Single-residue swaps in a minibinder against a Cohnella DUF309 domain-containing protein

The target was a DUF309 domain-containing protein from Cohnella, possibly represented here by only one of its domains.

Target sequence: MKLLFPFPPPFVDYLAQYHGTRDYFECHEIMEEYWKQQGPVDARYIGCWLVLIRLSVMQYHARRSNGKGAFKLLAKCAAEIDSGLMDEIGLDGERLAEMIRARLAAWGGPEGVRYDDFDLPIREPGLLEAAKRRTSELGAQWSSDGLAAGAAIVNRHKLRDRSDVEEARMASAKRKALGRQRVGEDI

Starting binder sequence: QLTREEMAAIMAQLIIDLGGGISQEDLAAALSGEESSSDSDSEEDRDSREFLLYTARKFKRWLEQ

The predicted pose of the binder on its target:
């Protein structure tokens, strides 16, 4: 079995945020920047990075009571996970795939979504130790209670770079007003 | 290795998924600053739309580089 080594620093950071700070929005930011860097140079594990992004945002939505968002993302993870490639990045791919399927079954649909911690099964001891060390550097505890995370973490998307969000909202509101004046094929 | 076009397609699909299953048309509207035709006021839909707008702005910036 091939093993990705050395472990990419952004992946170690992702794991520390995911299991330590429980800042799932930051997990998404870290991994999104990393996969974009990897696309032009090493596409082998792109699917793994995309599944990890979806898992972190699934947890983000579930903790915020967005069942539609959480359920759809977890279903996409089930459809796209490659257990063998997850093994290569140091996770237990078969266990992760089983955990995804079990959670989907337990939820039974968007209305059944509830937040529980969903800790990723790390197989490689070197990866686990690196992630725990990074968690300590962040001032967090490994496997912290995700429901104890503070409001700033839980609502991170509302607090990050508000000028771009506000600009888009204002443009959307202006177009909505214009659309209400428009006659025709609003379908 | 992925081309820039392939990466853009992957990013667009990812944004759709992250926004709770919005359509390609909704994404295009968000990128242009136009509002989708959704009048839903559920907290889930509003929350997903706010997340969408954030990620779409980042994607637009990436496209413009």
């Amino acid at each position: 079995m091939k093993l990705l080594f050395p472990f990419p620093p952004p992946f170690v950071d992702y794991l520390a945020q995911y299991h330590g700070t429980r800042d799932y929005f930051e997990c998404h930011e870290i991994m999104e920047e990393y996969w974009k860097q990897q696309g032009p140079v090493d596409a082998r594990y792109i699917g793994c990075w995309l599944v990890l992004i979806r898992l972190s945002v699934m947890q983000y939505h579930a903790r915020r009571s967005n069942g539609k968002g959480a359920f759809k993302l977890l279903a996409k993870c089930a459809a796209e996970i490659d257990s063998g490639l997850m093994d290569e990045i140091g996770l237990d791919g078969e266990r992760l795939a089983e955990m995804i399927r079990a959670r989907l079954a337990a939820w039974g649909g968007p209305e059944g979504v509830r937040y529980d911690d969903f800790d990723l099964p790390i197989r490689e001891p070197g990866l686990l130790e690196a992630a725990k060390r990074r968690t300590s550097e962040l001032g967090a505890q490994w496997s912290s209670d995700g429901l104890a995370a503070g409001a700033a973490i839980v609502n991170r998307h509302k607090l990050r770079d508000r000028s771009d969000v506000e600009e888009a909202r204002m443009a959307s509101a202006k177009r909505k007003a214009l659309g209400r004046q428009r006659v025709g094929e609003d379908i | 290795q992925l081309t820039r076009e392939e990466m853009a397609a992957i990013m667009a699909q990812l944004i759709i998924d992250l926004g709770g299953g919005i359509s390609q048309e909704d994404l295009a509207a968000a990128l242009s600053g136009e509002e989708s035709s959704s009048d839903s006021d559920s907290e889930e839909d509003r929350d997903s739309r706010e997340f969408l707008l954030y990620t779409a702005r980042k994607f637009k910036r990436w496209l413009e580089q």

All structures and binding outcomes described here were estimated by computation, and none was measured.

The first step, M11Y, was predicted to be favorable for binding. In the binder's first helix, Met11 had rested against Trp35 and Lys36 of the target. Tyr11 kept those partners, extended to the target's Glu32, and formed hydrogen bonds with Glu32 and Lys36. The binder's Trp62 also came into contact with Lys36. Tyrosine offers both a flat ring and a hydroxyl group, which probably suited a patch where an aromatic residue lies between charged ones. The M11Y design became the parent.

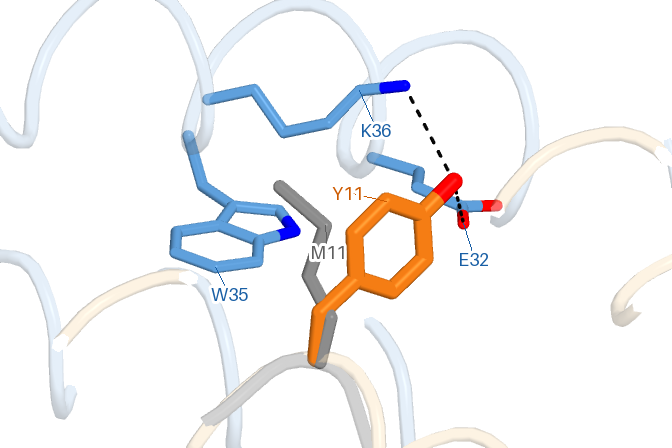
M11Y beside the target's Glu32, Trp35 and Lys36, with the old side chain in gray, the new one in orange and target residues in blue. The close-ups each come from a single predicted structure, whose polar contacts are dashed; a bond that most other predictions lack is treated as absent in the text.

Within the binder, the L18K swap of step 2 left the predicted affinity about the same. Leu18, further along the first helix, had touched the target's Ile53, Val57 and Leu73, while its backbone formed a hydrogen bond to His61. Lys18 kept that bond and the Val57 contact, but gave up Ile53 and Leu73 and made a salt bridge with Glu32. Elsewhere, the binder's Phe51 met the target's His28, and the binder's Lys58 paired with the target's Glu33. The new interactions may have offset the lost hydrophobic contact. The parent was retained.

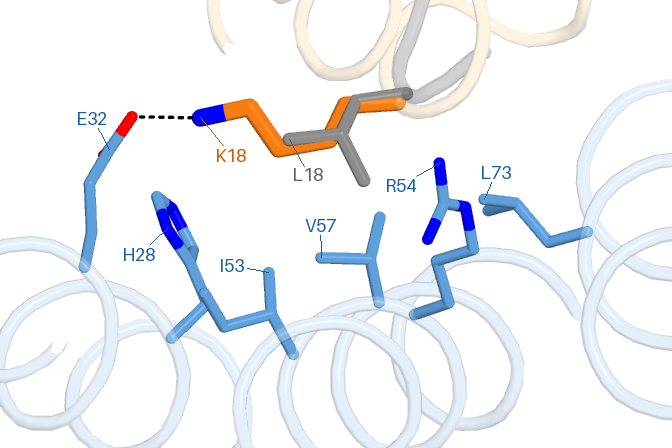
L18K with the target's His28, Glu32, Ile53, Arg54, Val57 and Leu73.

Checked in silico at step 3, Q1Y looked like a downgrade. Gln1, in the loop that begins the binder, had lain against Pro40 in a target loop, and Tyr1 touched both Pro40 and Val41. An aromatic ring is ordinarily a reasonable partner for such nonpolar residues, so the contacts did not explain the decline. The swap was dropped.

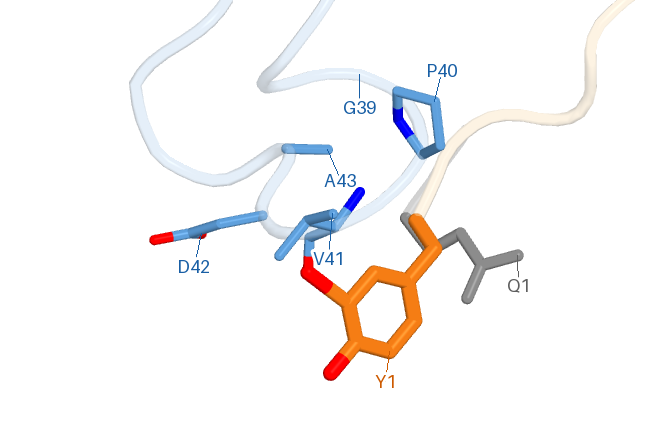
Q1Y next to the target segment from Gly39 to Ala43, including Pro40 and Val41.

For step 4, W62E, the computed effect on binding was strongly unfavorable. Trp62, in the binder's third helix, had leaned against the target's Lys36. Glu62 formed a salt bridge with that lysine but also brought its negative charge close to the target's Glu33. The binder's Tyr11 lost its hydrogen bond to Lys36, and the binder's Met7 lost touch with the target's Pro40, although Phe51 of the binder gained a contact with His28. The salt bridge was apparently a poor exchange for a broad ring that could cover the lysine's hydrocarbon stem, particularly with a like charge nearby. The parent kept Trp62.

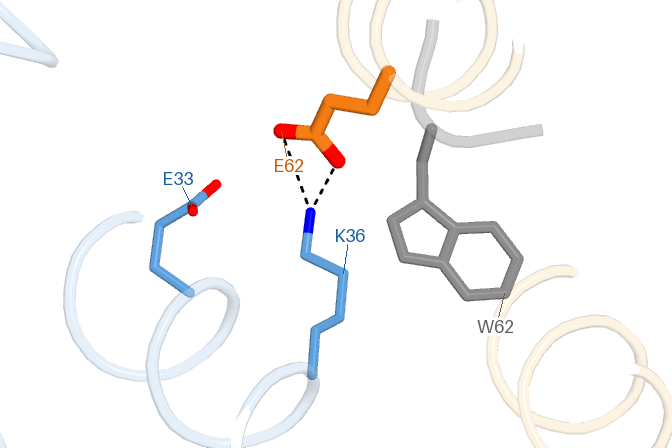
W62E with the target's Glu33 and Lys36.

The L2F swap in step 5 did not appreciably alter the binder's modelled affinity. Leu2, in the opening loop, had made a backbone-to-backbone hydrogen bond with the target's Gly39 and had nestled against Gly39, Ala43 and Ile46. Phe2 reproduced all of these interactions. The larger ring fitted but found no additional partner, and the parent was unchanged.

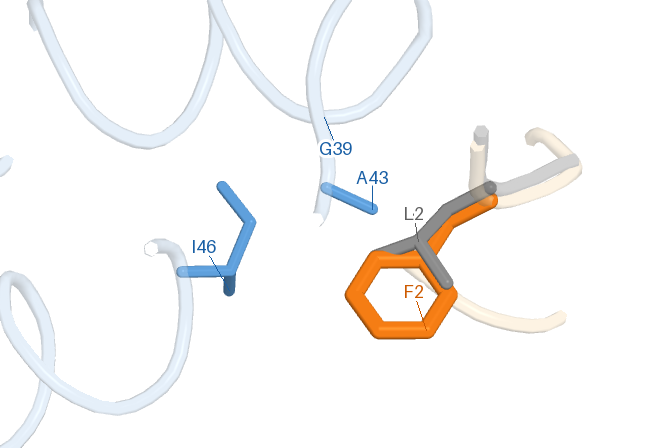
L2F with the target's Gly39, Ala43 and Ile46.

In the calculations for step 6, L18I came out about even with the parent. Ile18, in the first helix, retained leucine's contact with the target's Val57 and the backbone hydrogen bond to His61, but no longer reached Ile53 or Leu73. Isoleucine branches closer to the backbone than leucine, which could account for the different reach. Unlike lysine, it supplied no salt bridge in return, suggesting that the lost contacts had contributed little and that compensation need not have been the explanation in step 2. Leu18 stayed.

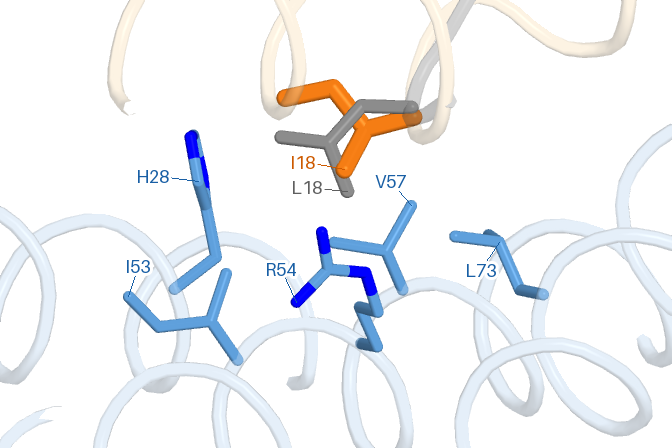
L18I with the target's His28, Ile53, Arg54, Val57 and Leu73.

Step 7, L2M, was predicted to be neutral for binding. Like the leucine it replaced in the opening loop, Met2 touched the target's Gly39, Ala43 and Ile46 and held the backbone hydrogen bond with Gly39. Branched, aromatic and flexible hydrophobic side chains had thus behaved alike, plausibly because each covered the same patch and the hydrogen bond needed only the main chain. The swap was not carried forward.

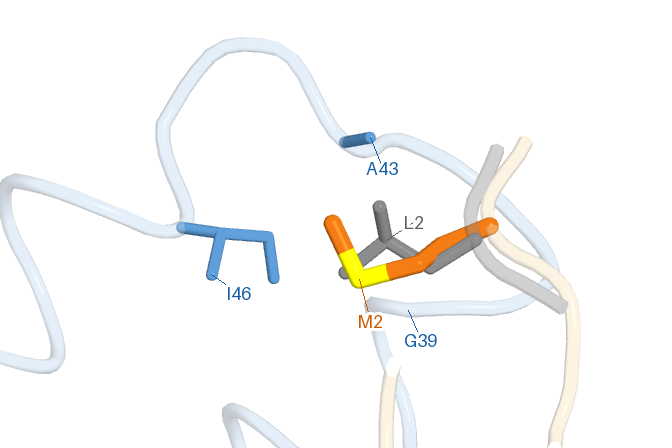
L2M with the target's Gly39, Ala43 and Ile46.

At step 8, the binder's E44S swap was expected to make little difference to affinity. Glu44, in the third helix, had lain along the target's Asn66 and Lys68 and formed a hydrogen bond to the backbone of Gly67. The shorter, uncharged Ser44 gave up this arrangement and instead hydrogen-bonded to Asn66. Neither the length nor the charge of glutamate seemed essential where this target loop runs into a helix. The parent remained as it was.

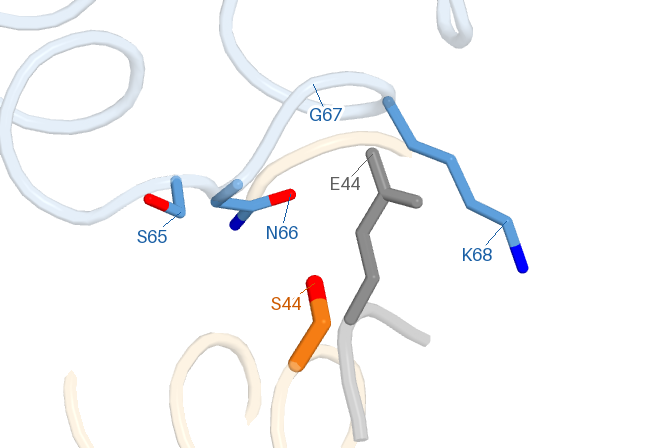
E44S with the target's Ser65, Asn66, Gly67 and Lys68.

Assessed computationally in step 9, E44T also looked like an even trade. Thr44 touched the target's Asn66, but lacked glutamate's contact with Lys68 and its hydrogen bond to Gly67, and did not form the bond seen with serine. Since the outcome was similar with or without a hydrogen bond, this third-helix position probably contributed little. Glu44 was kept.

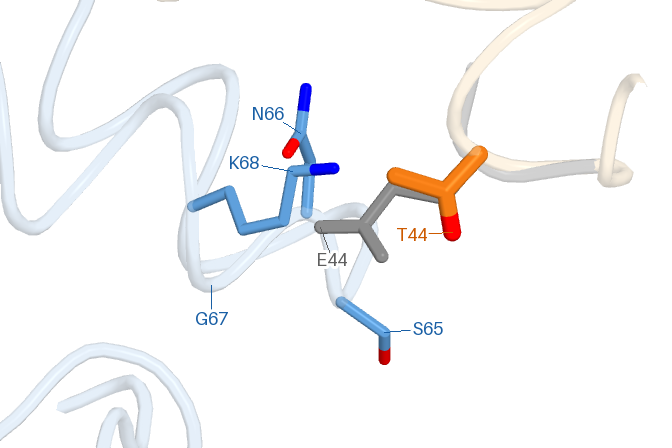
E44T with the target's Ser65, Asn66, Gly67 and Lys68.

The predicted effect of K58R, in step 10, was neutral. Lys58, in the binder's third helix, had formed salt bridges with the target's Glu29 and Glu32. Arg58 preserved them while bringing its charge near the target's Lys36. Either basic side chain appeared able to serve this acidic patch, and the nearby like charge carried no evident net cost. The parent retained lysine.

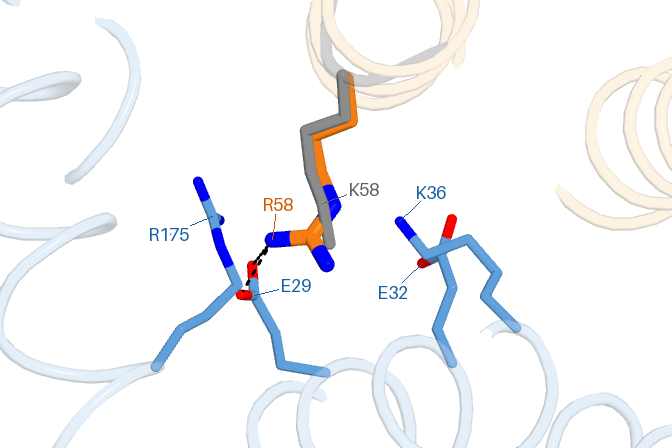
K58R with the target's Glu29, Glu32, Lys36 and Arg175.

Introducing L18Q into the binder at step 11 left its computed affinity essentially unchanged. Gln18 kept the contact with the target's Val57 and the backbone bond to His61, lost Ile53 and Leu73, and formed a hydrogen bond with Glu32. The binder's Tyr11 meanwhile lost both its hydrogen bond and its packing with Glu32. Charged, polar and hydrophobic replacements had all been tolerated at this first-helix position, so what they shared, the Val57 contact and the backbone bond, may have mattered more than the side-chain tip. The swap was not adopted.

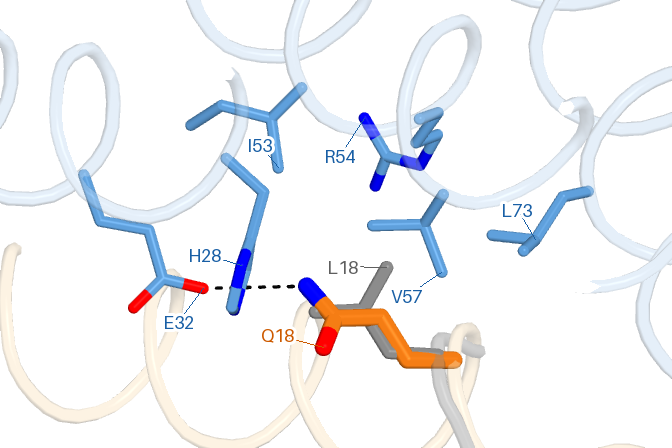
L18Q with the target's His28, Glu32, Ile53, Arg54, Val57 and Leu73.

When modelled in step 12, Y11R looked like a large downgrade. Tyr11, in the first helix, had lain against the target's Glu32, Trp35 and Lys36, with hydrogen bonds to the charged pair. Arg11 still touched Trp35 and made a salt bridge with Glu32, but it no longer packed against Glu32 or Lys36, and a like-charge approach replaced the hydrogen bond to Lys36. The binder's Phe51 also lost contact with the target's His61. Repulsion and the loss of the ring probably outweighed the salt bridge. As in step 4, a charge had met both an attractive and a repulsive neighbor on this target helix. Tyr11 was retained.

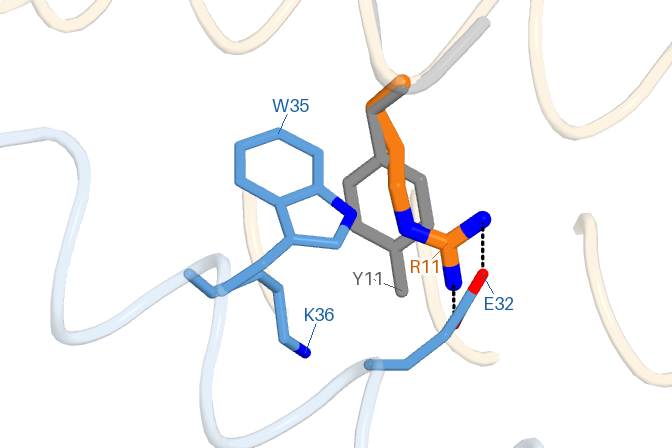
Y11R with the target's Glu32, Trp35 and Lys36.

Step 13, T55E, was computed to favor binding. Thr55, in the binder's third helix, had only grazed the target's His28. The longer Glu55 settled against that histidine and formed a hydrogen bond with it, and the binder's Tyr54 gained a contact with the target's Asp164. In exchange, Glu55 lay near the like charges of the target's Glu29 and Glu32, and the binder's Tyr11 lost its hydrogen bond to Glu32. Engaging His28 seemed to outweigh these costs, perhaps helped by the binder's Lys58, which paired with those same target glutamates. This design, carrying M11Y and T55E, became the parent.

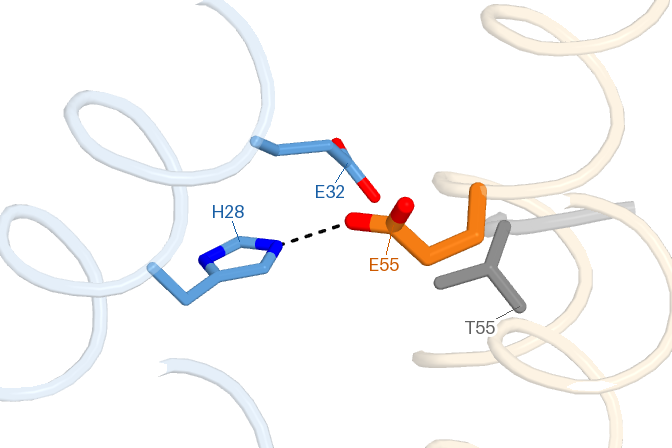
T55E with the target's His28 and Glu32.

In step 14, the L14Y swap decreased the binder's predicted affinity for the target. Leu14, in the first helix, had sat against the target's Leu50, Ile53 and Arg54. Tyr14 kept Leu50 and Ile53 but left Arg54, reaching toward Trp35 and Glu32 and hydrogen-bonding to the latter. Around it, the binder's Leu2, Ile10 and Tyr11 lost their respective contacts with the target's Ile46, Leu50 and Glu32. The binder's Asp17 also approached the like charge of the target's Glu80, while the binder's Glu44 gained a backbone hydrogen bond to Asn66. The bulkier ring appeared to gain its own contacts at its neighbors' expense, and the swap was discarded.

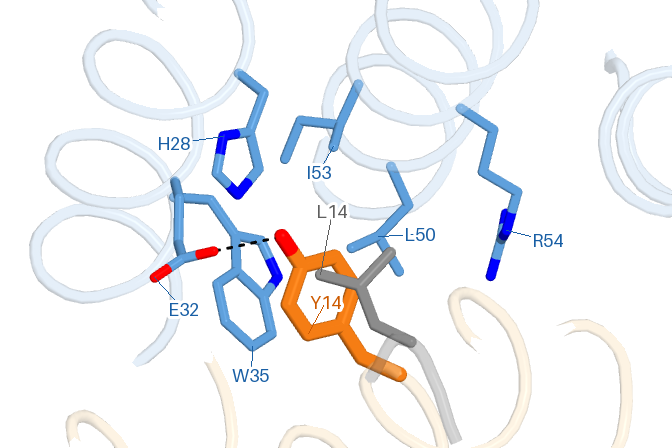
L14Y with the target's His28, Glu32, Trp35, Leu50, Ile53 and Arg54.

Tested in silico at step 15, F51K looked like a change for the worse. Phe51, in the third helix, had been surrounded by the target's Phe25, His28, Val57, Tyr60, His61 and His157. Of these, Lys51 touched only Phe25. The binder also lost the salt bridges from its Asp45 to Lys68 and from its Glu50 to Lys158, along with the hydrogen bond from its Ser48 to Asn66. A flexible, charged side chain was probably unable to fill this largely aromatic pocket or to steady the adjoining part of the helix. The parent kept Phe51.

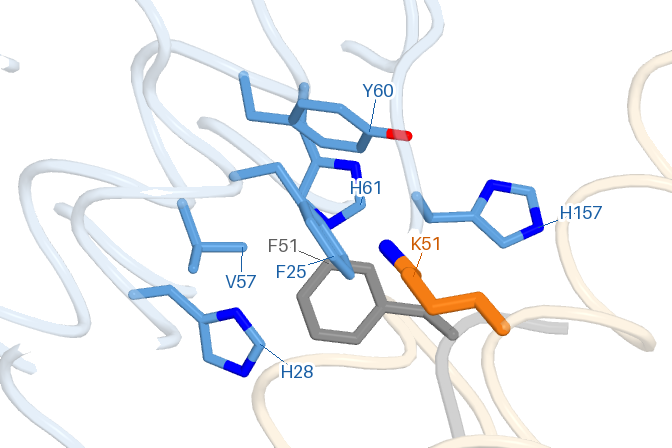
F51K with the target's Phe25, His28, Val57, Tyr60, His61 and His157.

The best design overall was the parent from step 13, which differed from the start by M11Y and T55E. It was predicted to bind far better than the starting design, and its interface was modelled with confidence.

Final binder sequence: QLTREEMAAIYAQLIIDLGGGISQEDLAAALSGEESSSDSDSEEDRDSREFLLYEARKFKRWLEQ

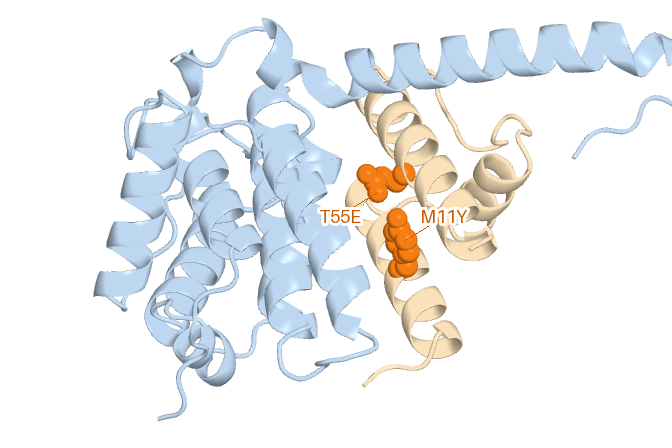
The whole final complex, with the target in pale blue, the binder in pale orange and the side chains that differ from the start as orange spheres.

Taken together, the predictions favored a binder that met this target with well-fitted nonpolar and aromatic side chains, supported by polar contacts. In the binder's first helix, they favored tyrosine at position 11, against the target's Glu32, Trp35 and Lys36, and leucine over tyrosine at position 14, against Leu50, Ile53 and Arg54. In the third helix, they favored phenylalanine at position 51 in the aromatic pocket, glutamate at position 55 to reach His28, and tryptophan at position 62 over Lys36. Lysine and arginine served equally at position 58, opposite Glu29 and Glu32. The binder's Met7, Ile10 and Tyr54 added packing, and its Asp17, Asp45, Asp47 and Glu50 paired with basic target residues, but these positions were never varied, so their importance remained untested.

Position 2 accepted each hydrophobic side chain tried, and positions 18 and 44 tolerated different chemistries without predicted gain. The predictions argued against tyrosine at position 1, extra bulk at position 14 and, above all, replacing the aromatic residues at positions 11, 51 and 62 with the charged ones tried, even where a new salt bridge resulted.